Q: The target is PaREP6, with this sequence: MEKWKKLEEEAREIRRSEADWNFIESQPPKIRAALKFYVETGDLYVASRIADMSIEEFNDLRKRAGIPNVC

The starting binder, a nanobody numbered sequentially along its chain, is: QVQLQESGGGLVQAGGSLRLSCKASGIIDSIILMTWYRQAPGKERELVALIDDKGRSNTVDSVKGRFTISRDNVQNTVYLEMNNLKPEDTAVYYCNAFSHVGRRDYWGQGTQVTVSS

Co-folded model of the target and the binder:
């Protein structure tokens, strides 16, 4: 496995393990989809577009969801 | 600058399958996210599935396990494979493309999916 792929997998696992899944699962479907996308990818910009939010607004949402900013 | 054409809709019996296509043309190199939405009569348009320019995808919980989104980068087409269709899936399905250039959304005209019991 290439080094960068291993780092991505490790970051993904940290995001998954730290996330507040009760908060995430309580969100409306679009917001839930955006948060789950961020957990899997760490891509703040694309996730913000899924949620129809600015990057700033989505970053605040990410924090509320307990998802660390690790990539 | 971007044109989207949906196809593949139609009438199908409950339990059946359909594959929707969304072909993108024009200045498409800037598209970073393709999304399927649907809108049933009298209801708000709702997210169904998404796929980004790196092939990372997601579906909403209500269709998870039944719908699959995929893309063909050679034909610049995004597909929504819909299996085990239910009457509740009846809607007009819309394709959306988001371009990071100018931060613009482009919409197709929609394709009707009707699932009879």
């Amino acid at each position: 496995m290439e080094k960068w792929k291993k780092l991505e997998e490790e970051a993904r696992e940290i995001r998954r393990s730290e996330a507040d899944w009760n908060f995430i699962e309580s969100q409306p479907p679009k917001i839930r989809a955006a948060l789950k996308f961020y957990v899997e990818t760490g891509d703040l910009y694309v996730a913000s577009r899924i949620a129809d939010m600015s990057i700033e607004e989505f970053n605040d949402l990410r924090k509320r969801a307990g998802i660390p900013n690790v990539c | 600058q971007v044109q989207l054409q949906e196809s593949g809709g139609g009438l199908v019996q409950a339990g059946g399958s359909l594959r929707l296509s969304c072909k993108a043309s024009g200045i498409i190199d800037s598209i970073i996210l393709m999304t399927w939405y649907r809108q049933a009569p009298g209801k708000e348009r709702e997210l169904v599935a998404l796929i980004d320019d790196k092939g990372r995808s997601n579906t909403v919980d209500s269709v998870k396990g039944r719908f699959t989104i995929s893309r063909d980068n050679v034909q610049n087409t995004v597909y929504l494979e819909m299996n085990n269709l239910k009457p509740e899936d009846t809607a007009v399905y819309y394709c959306n493309a988001f371009s990071h250039v100018g931060r613009r959304d482009y919409w197709g005209q929609g394709t009707q999916v009707t699932v009879s019991s």

A: All the structures and binding effects discussed here are computed predictions rather than measurements.

Q: Round one combines D52Y and N58L in the binder's CDR2 loop with H100V in CDR3. What happens?

A: The variant is predicted to bind far worse than the parent, meaning the best design so far. In the parent, D52 rests against target F37, N58 hydrogen-bonds to the backbone of target A33, and H100 grazes target Y45. The variant has no reliable binding pose, and the loss cannot be assigned to any one edit.

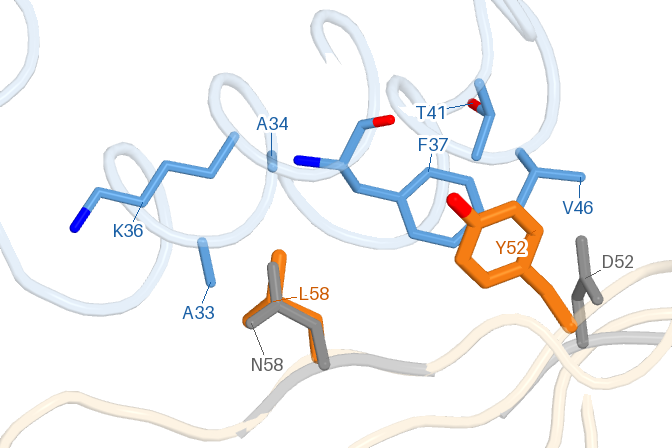
D52Y and N58L overlaid on the parent's pose near target A33, K36 and F37, with old side chains gray, new ones orange and target residues blue. The close-ups each come from a single predicted structure, whose polar contacts are dashed; some don't hold up in repeat predictions, and the text doesn't count them.

Q: What about H100L alone?

A: Computed binding is essentially unchanged, so the parent stays. Leucine lies against target Y45 more fully than histidine does, but that extra nonpolar contact apparently adds little.

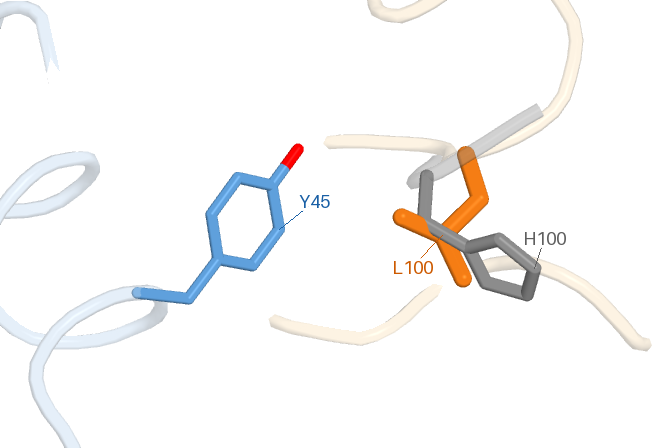
H100L beside target Y45.

Q: And F98L, also in CDR3?

A: It is expected to reduce affinity sharply. The parent's F98 leans on target R49, and with leucine no dependable pose emerges. An aromatic ring makes a broad partner for arginine, and this design may rely on that.

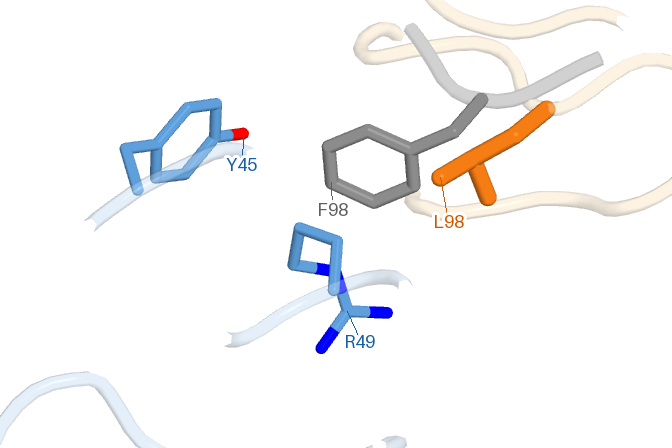
F98L with target Y45 and R49.

Q: How does R103N fare, further along CDR3?

A: It comes out ahead in the prediction and becomes the parent. Arginine only brushes target Y45, whereas asparagine hydrogen-bonds to it, and binder H100 now settles against the same tyrosine. The shorter, neutral side chain may let the loop fit more closely.

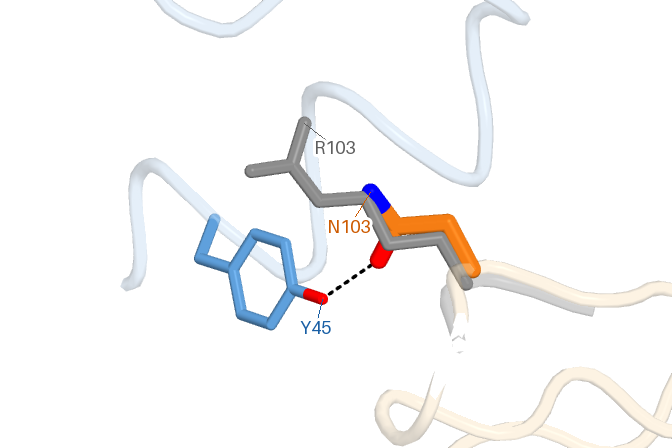
R103N beside target Y45.

Q: What does N58P do in CDR2?

A: Computed binding goes down. Proline touches target F37 but cannot donate a hydrogen bond to the backbone of target A33, and the binder's framework residue L47 loses contact with target K30. The small, rigid ring seems to offer too little in exchange.

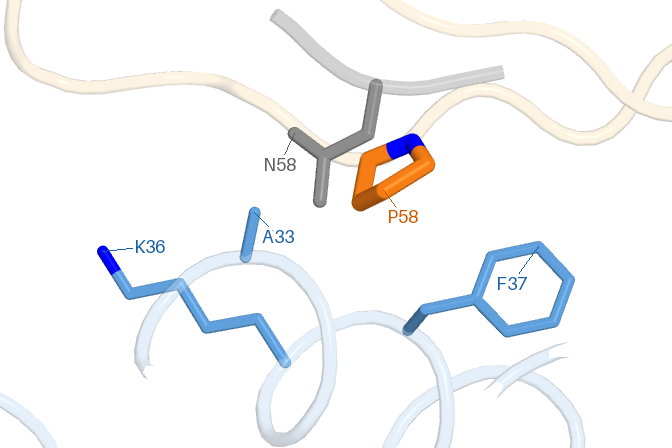
N58P with target A33, K36 and F37.

Q: Suppose I32R, in CDR1, is paired with F98L?

A: The pair falls far behind in the prediction. In the parent, I32 meets target Y45 and F98 meets target R49, while the variant cannot be placed with confidence. A positive charge near R49 could be unwelcome, but F98L is costly alone in round three, so the arginine's share is unclear.

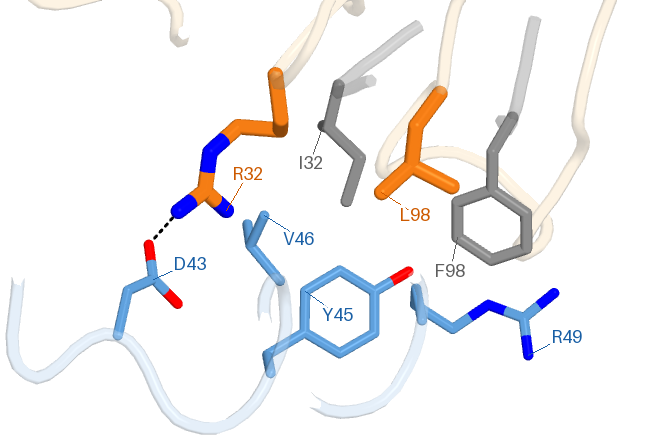
I32R and F98L near target D43, Y45, V46 and R49.

Q: What comes of L33G, also in CDR1?

A: A large drop in affinity is expected. The parent's L33 nestles against target R49 and I50, and the glycine variant has no trustworthy pose. Removing the side chain probably leaves a gap in the nonpolar contact and may loosen the loop.

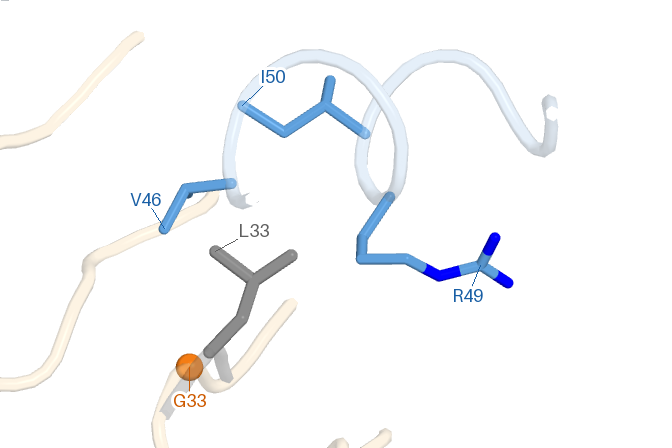
L33G overlaid on the parent's pose, with target V46, R49 and I50.

Q: What is the effect of R56Y in CDR2?

A: Computed binding goes down steeply. R56 lies along target F37 and T41 and forms a salt bridge with target D43. Tyrosine's pose is uncertain, but a neutral ring cannot supply that charge pairing, which may explain the loss.

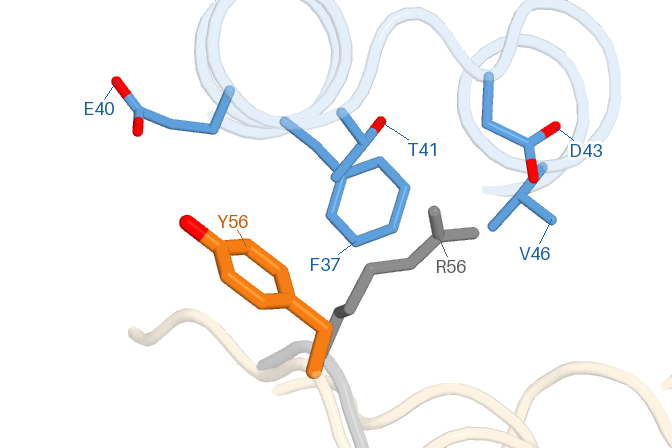
R56Y overlaid on the parent's pose, near target F37, T41 and D43.

Q: How about L50M in CDR2 together with F98P?

A: This variant is predicted to bind much worse. The parent's L50 sits against target F37 and I50, and its F98 against target R49. No convincing pose remains. Methionine is more flexible than leucine, and proline constrains the backbone, so either could contribute.

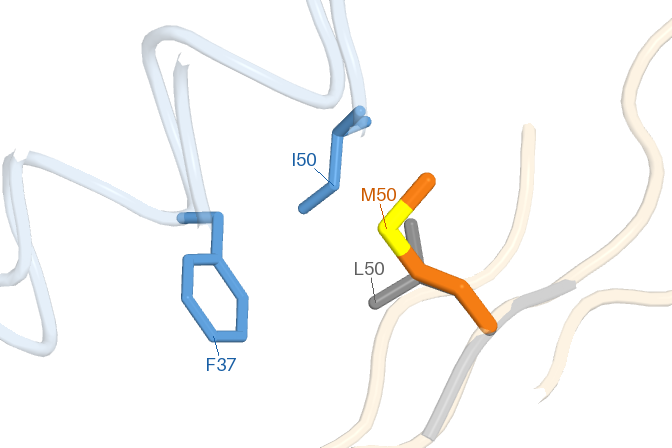
L50M overlaid on the parent's pose, with target F37 and I50.

Q: Back at position 56, what does R56W give?

A: It too is expected to reduce affinity greatly, and its placement is unresolved. Tryptophan offers plenty of surface but no charge for target D43. Taken with tyrosine, this suggests that aromatic bulk cannot replace arginine's flexible reach and positive tip.

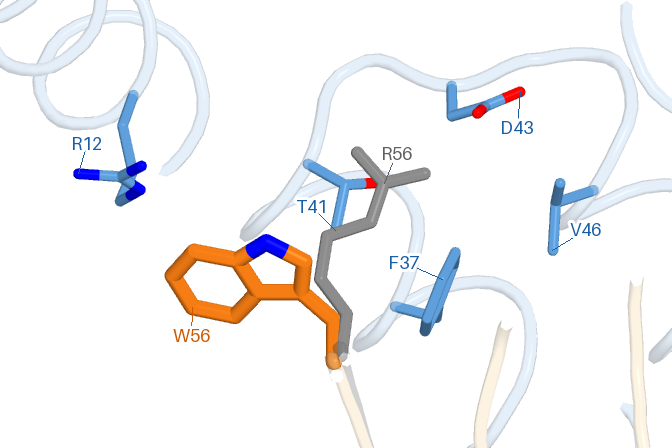
R56W overlaid on the parent's pose, near target F37, T41 and D43.

Q: And D52T on its own?

A: It comes out far behind in the prediction, without a reliable pose. Binder D52 touches target F37 and sits close to target D43, so removing its negative charge might seem helpful. The contacts do not explain the loss, though the aspartate may help shape CDR2.

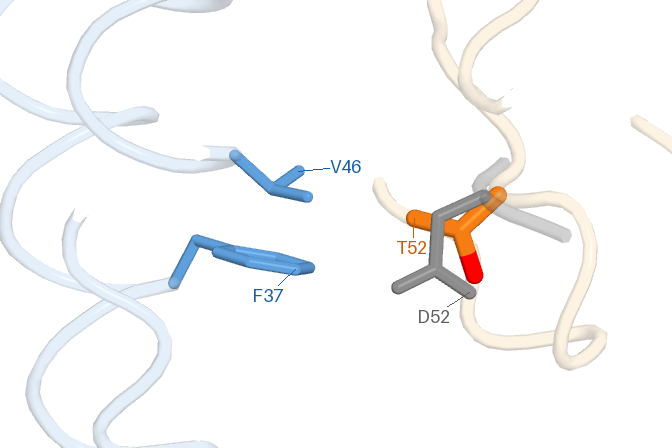
D52T with target F37 and V46.

Q: What happens when N58Y and H100L come together?

A: Computed binding goes up substantially, and both edits enter the parent. Y58 trades the backbone hydrogen bond for contact with target A33 and K36, L100 takes over histidine's contact with target Y45, and binder K54 gains a salt bridge to target D43. The gain comes despite losing binder L47's contact with target K30, binder D61's salt bridge to target R32, and binder N103's hydrogen bond to target Y45.

Since H100L alone makes little difference in round two, albeit in an earlier parent, tyrosine is the likelier cause. Its broad ring could suit alanine's methyl group and lysine's hydrocarbon stem.

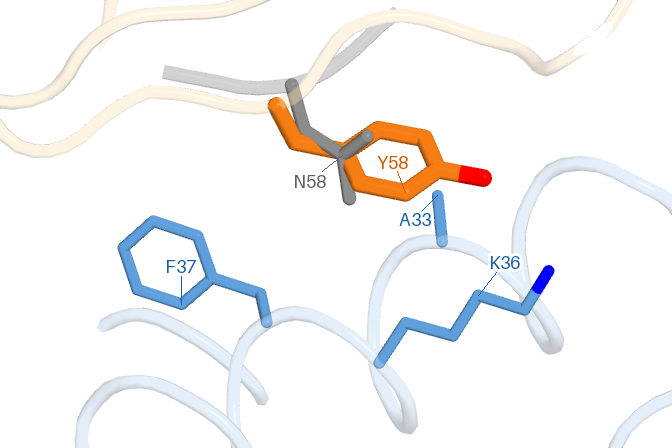
N58Y with target A33, K36 and F37.

Q: How does F98L behave in this parent?

A: It is predicted to bind worse, though the drop is smaller than in round three. Leucine keeps the contact with target R49, but binder K54's salt bridge to target D43 disappears. The rest of this interface may cushion the loss of the ring.

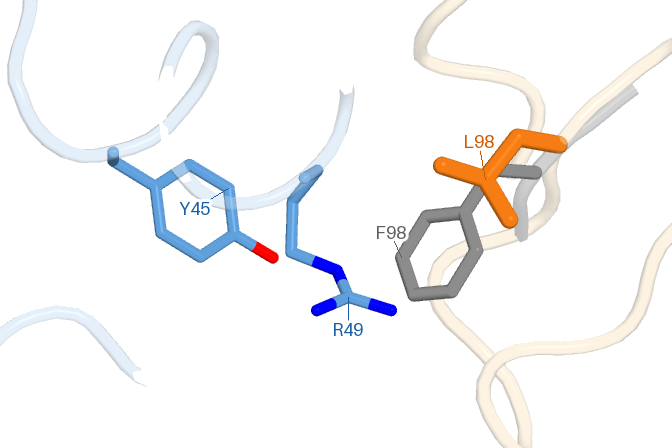
F98L beside target Y45 and R49.

Q: What about I32S, F98Q and L100N together?

A: The trio is expected to reduce affinity. Q98 hydrogen-bonds to target R49, but S32 loses steady contact with the target, N100 only skims target Y45, and binder K54 again parts from target D43. Polar groups probably fail to compensate for the lost nonpolar surface, although the edits cannot be separated.

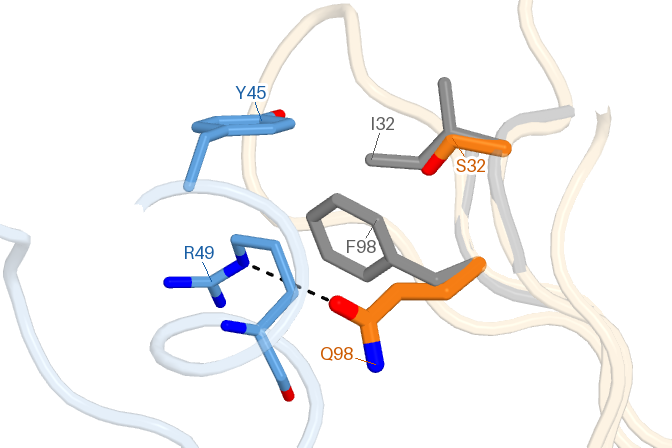
F98Q and I32S with target Y45 and R49.

Q: And I31L and I32L in CDR1, combined with F98L?

A: This combination is predicted to bind better, and all three edits carry forward. L32 reaches both Y45 and R49 on the target, where isoleucine meets only Y45. L98 keeps the contact with R49, while position 31 has no steady target contact before or after. Binder K54's salt bridge is lost here too, so it seems dispensable.

Because F98L alone sets the same parent back, the CDR1 edits apparently rescue it. L32 may cover part of R49 that the smaller L98 leaves open, but L31 could also act indirectly.

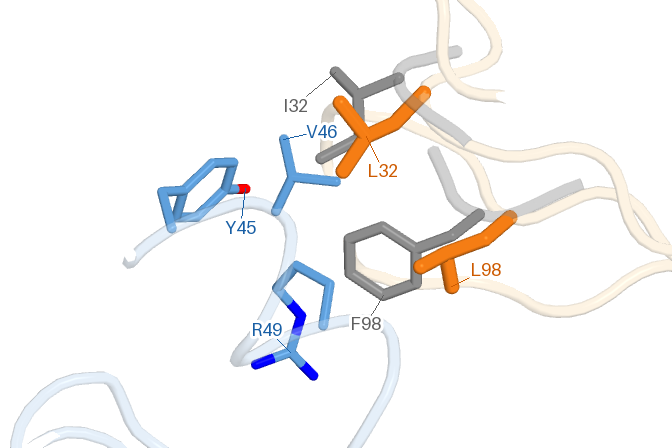
I32L and F98L with target Y45, V46 and R49.

Q: What follows from Y58K with N103L?

A: Computed binding falls a long way, and the pose becomes uncertain. In this parent, Y58 covers target A33 and K36, and N103 hydrogen-bonds to target R49. Lysine would bring a like charge near K36, and leucine's side chain cannot hydrogen-bond, so both are plausible liabilities.

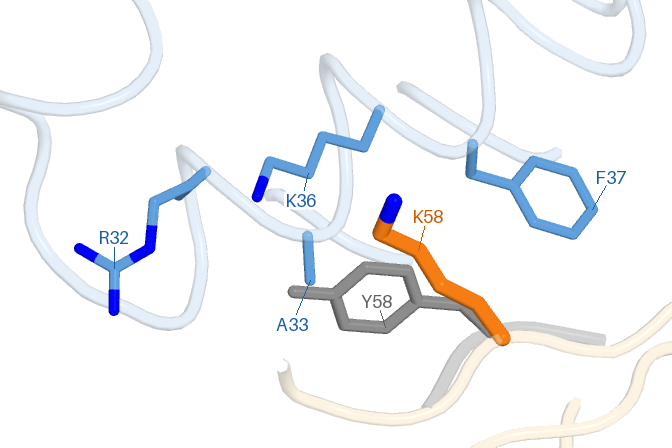
Y58K overlaid on the parent's pose, near target R32, A33, K36 and F37.

Q: How does L100D compare?

A: It comes out about level in the prediction, so the parent keeps leucine. L100 by now makes only glancing contact with target Y45, and aspartate hydrogen-bonds to it instead. That bond may merely offset the cost of drawing a charged group away from water.

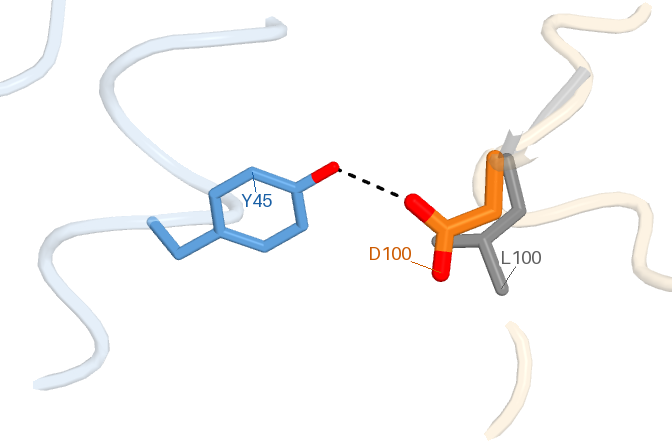
L100D beside target Y45.

Q: What does Y58V do?

A: It is predicted to bind far worse. Valine still touches target A33, but contacts target F37 in place of K36. Proline in round five also meets F37 without benefit, which suggests that tyrosine's reach along K36 matters more than nonpolar character alone.

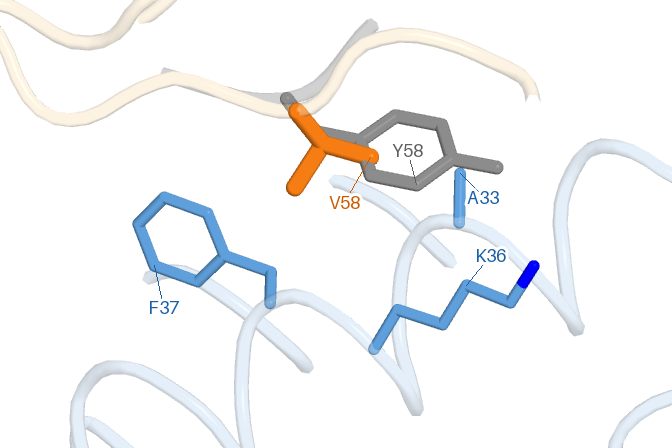
Y58V with target A33, K36 and F37.

Q: And L50K with Y58H?

A: Together they are expected to reduce affinity severely, and no credible pose is found. Lysine would put a charge where L50 meets the nonpolar F37 and I50 of the target, while histidine offers target A33 and K36 a smaller, more polar ring. Either could be responsible.

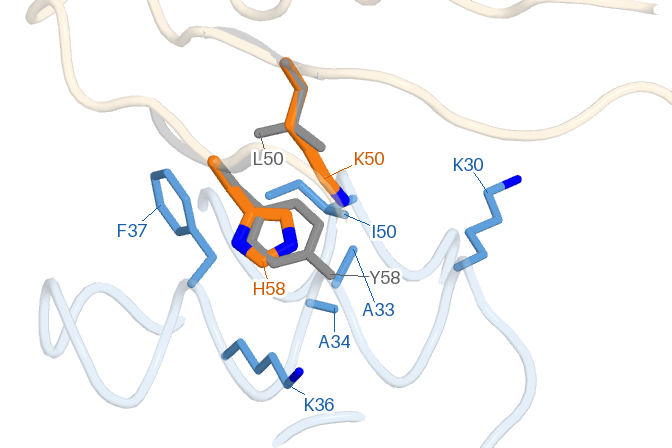
L50K and Y58H overlaid on the parent's pose, near target A33, K36, F37 and I50.

Q: Which design is best overall?

A: The one from round fifteen, carrying I31L, I32L, N58Y, F98L, H100L and R103N. It is predicted to bind far better than the start, with a confidently modelled interface.

Its sequence is: QVQLQESGGGLVQAGGSLRLSCKASGIIDSLLLMTWYRQAPGKERELVALIDDKGRSYTVDSVKGRFTISRDNVQNTVYLEMNNLKPEDTAVYYCNALSLVGNRDYWGQGTQVTVSS

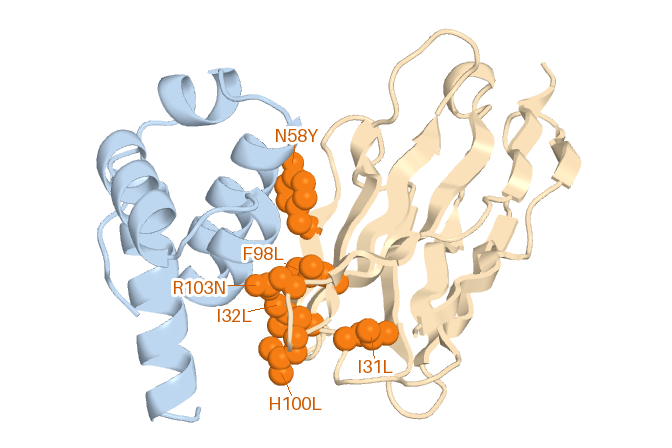
The whole final complex, with the target pale blue, the binder pale orange and side chains that differ from the start as orange spheres.

Q: What does this target want from a binder?

A: The predictions favor nonpolar cover over a largely helical surface, with a few well-placed polar partners. On the binder, that means leucines at 33 and 50 against target I50, with L50 also meeting target F37, and tyrosine at 58 across target A33 and K36. Arginine is favored at 56, where it pairs with target D43, and aspartate is worth keeping at 52. Framework D61 forms a salt bridge with target K36, though no edit tests it.

Around target Y45 and R49, the predictions favor leucine at binder position 32 and asparagine at 103 as a hydrogen-bond partner. Position 98 prefers phenylalanine to leucine as a lone choice, with leucine coming out ahead only alongside L31 and L32. Position 100 is tolerant, accepting histidine, leucine or aspartate.

They argue against glycine at 33, threonine at 52, tyrosine or tryptophan at 56, and valine or proline at 58. Positive charges at 32, 50 and 58 also look risky, although these appear only in combination with other edits.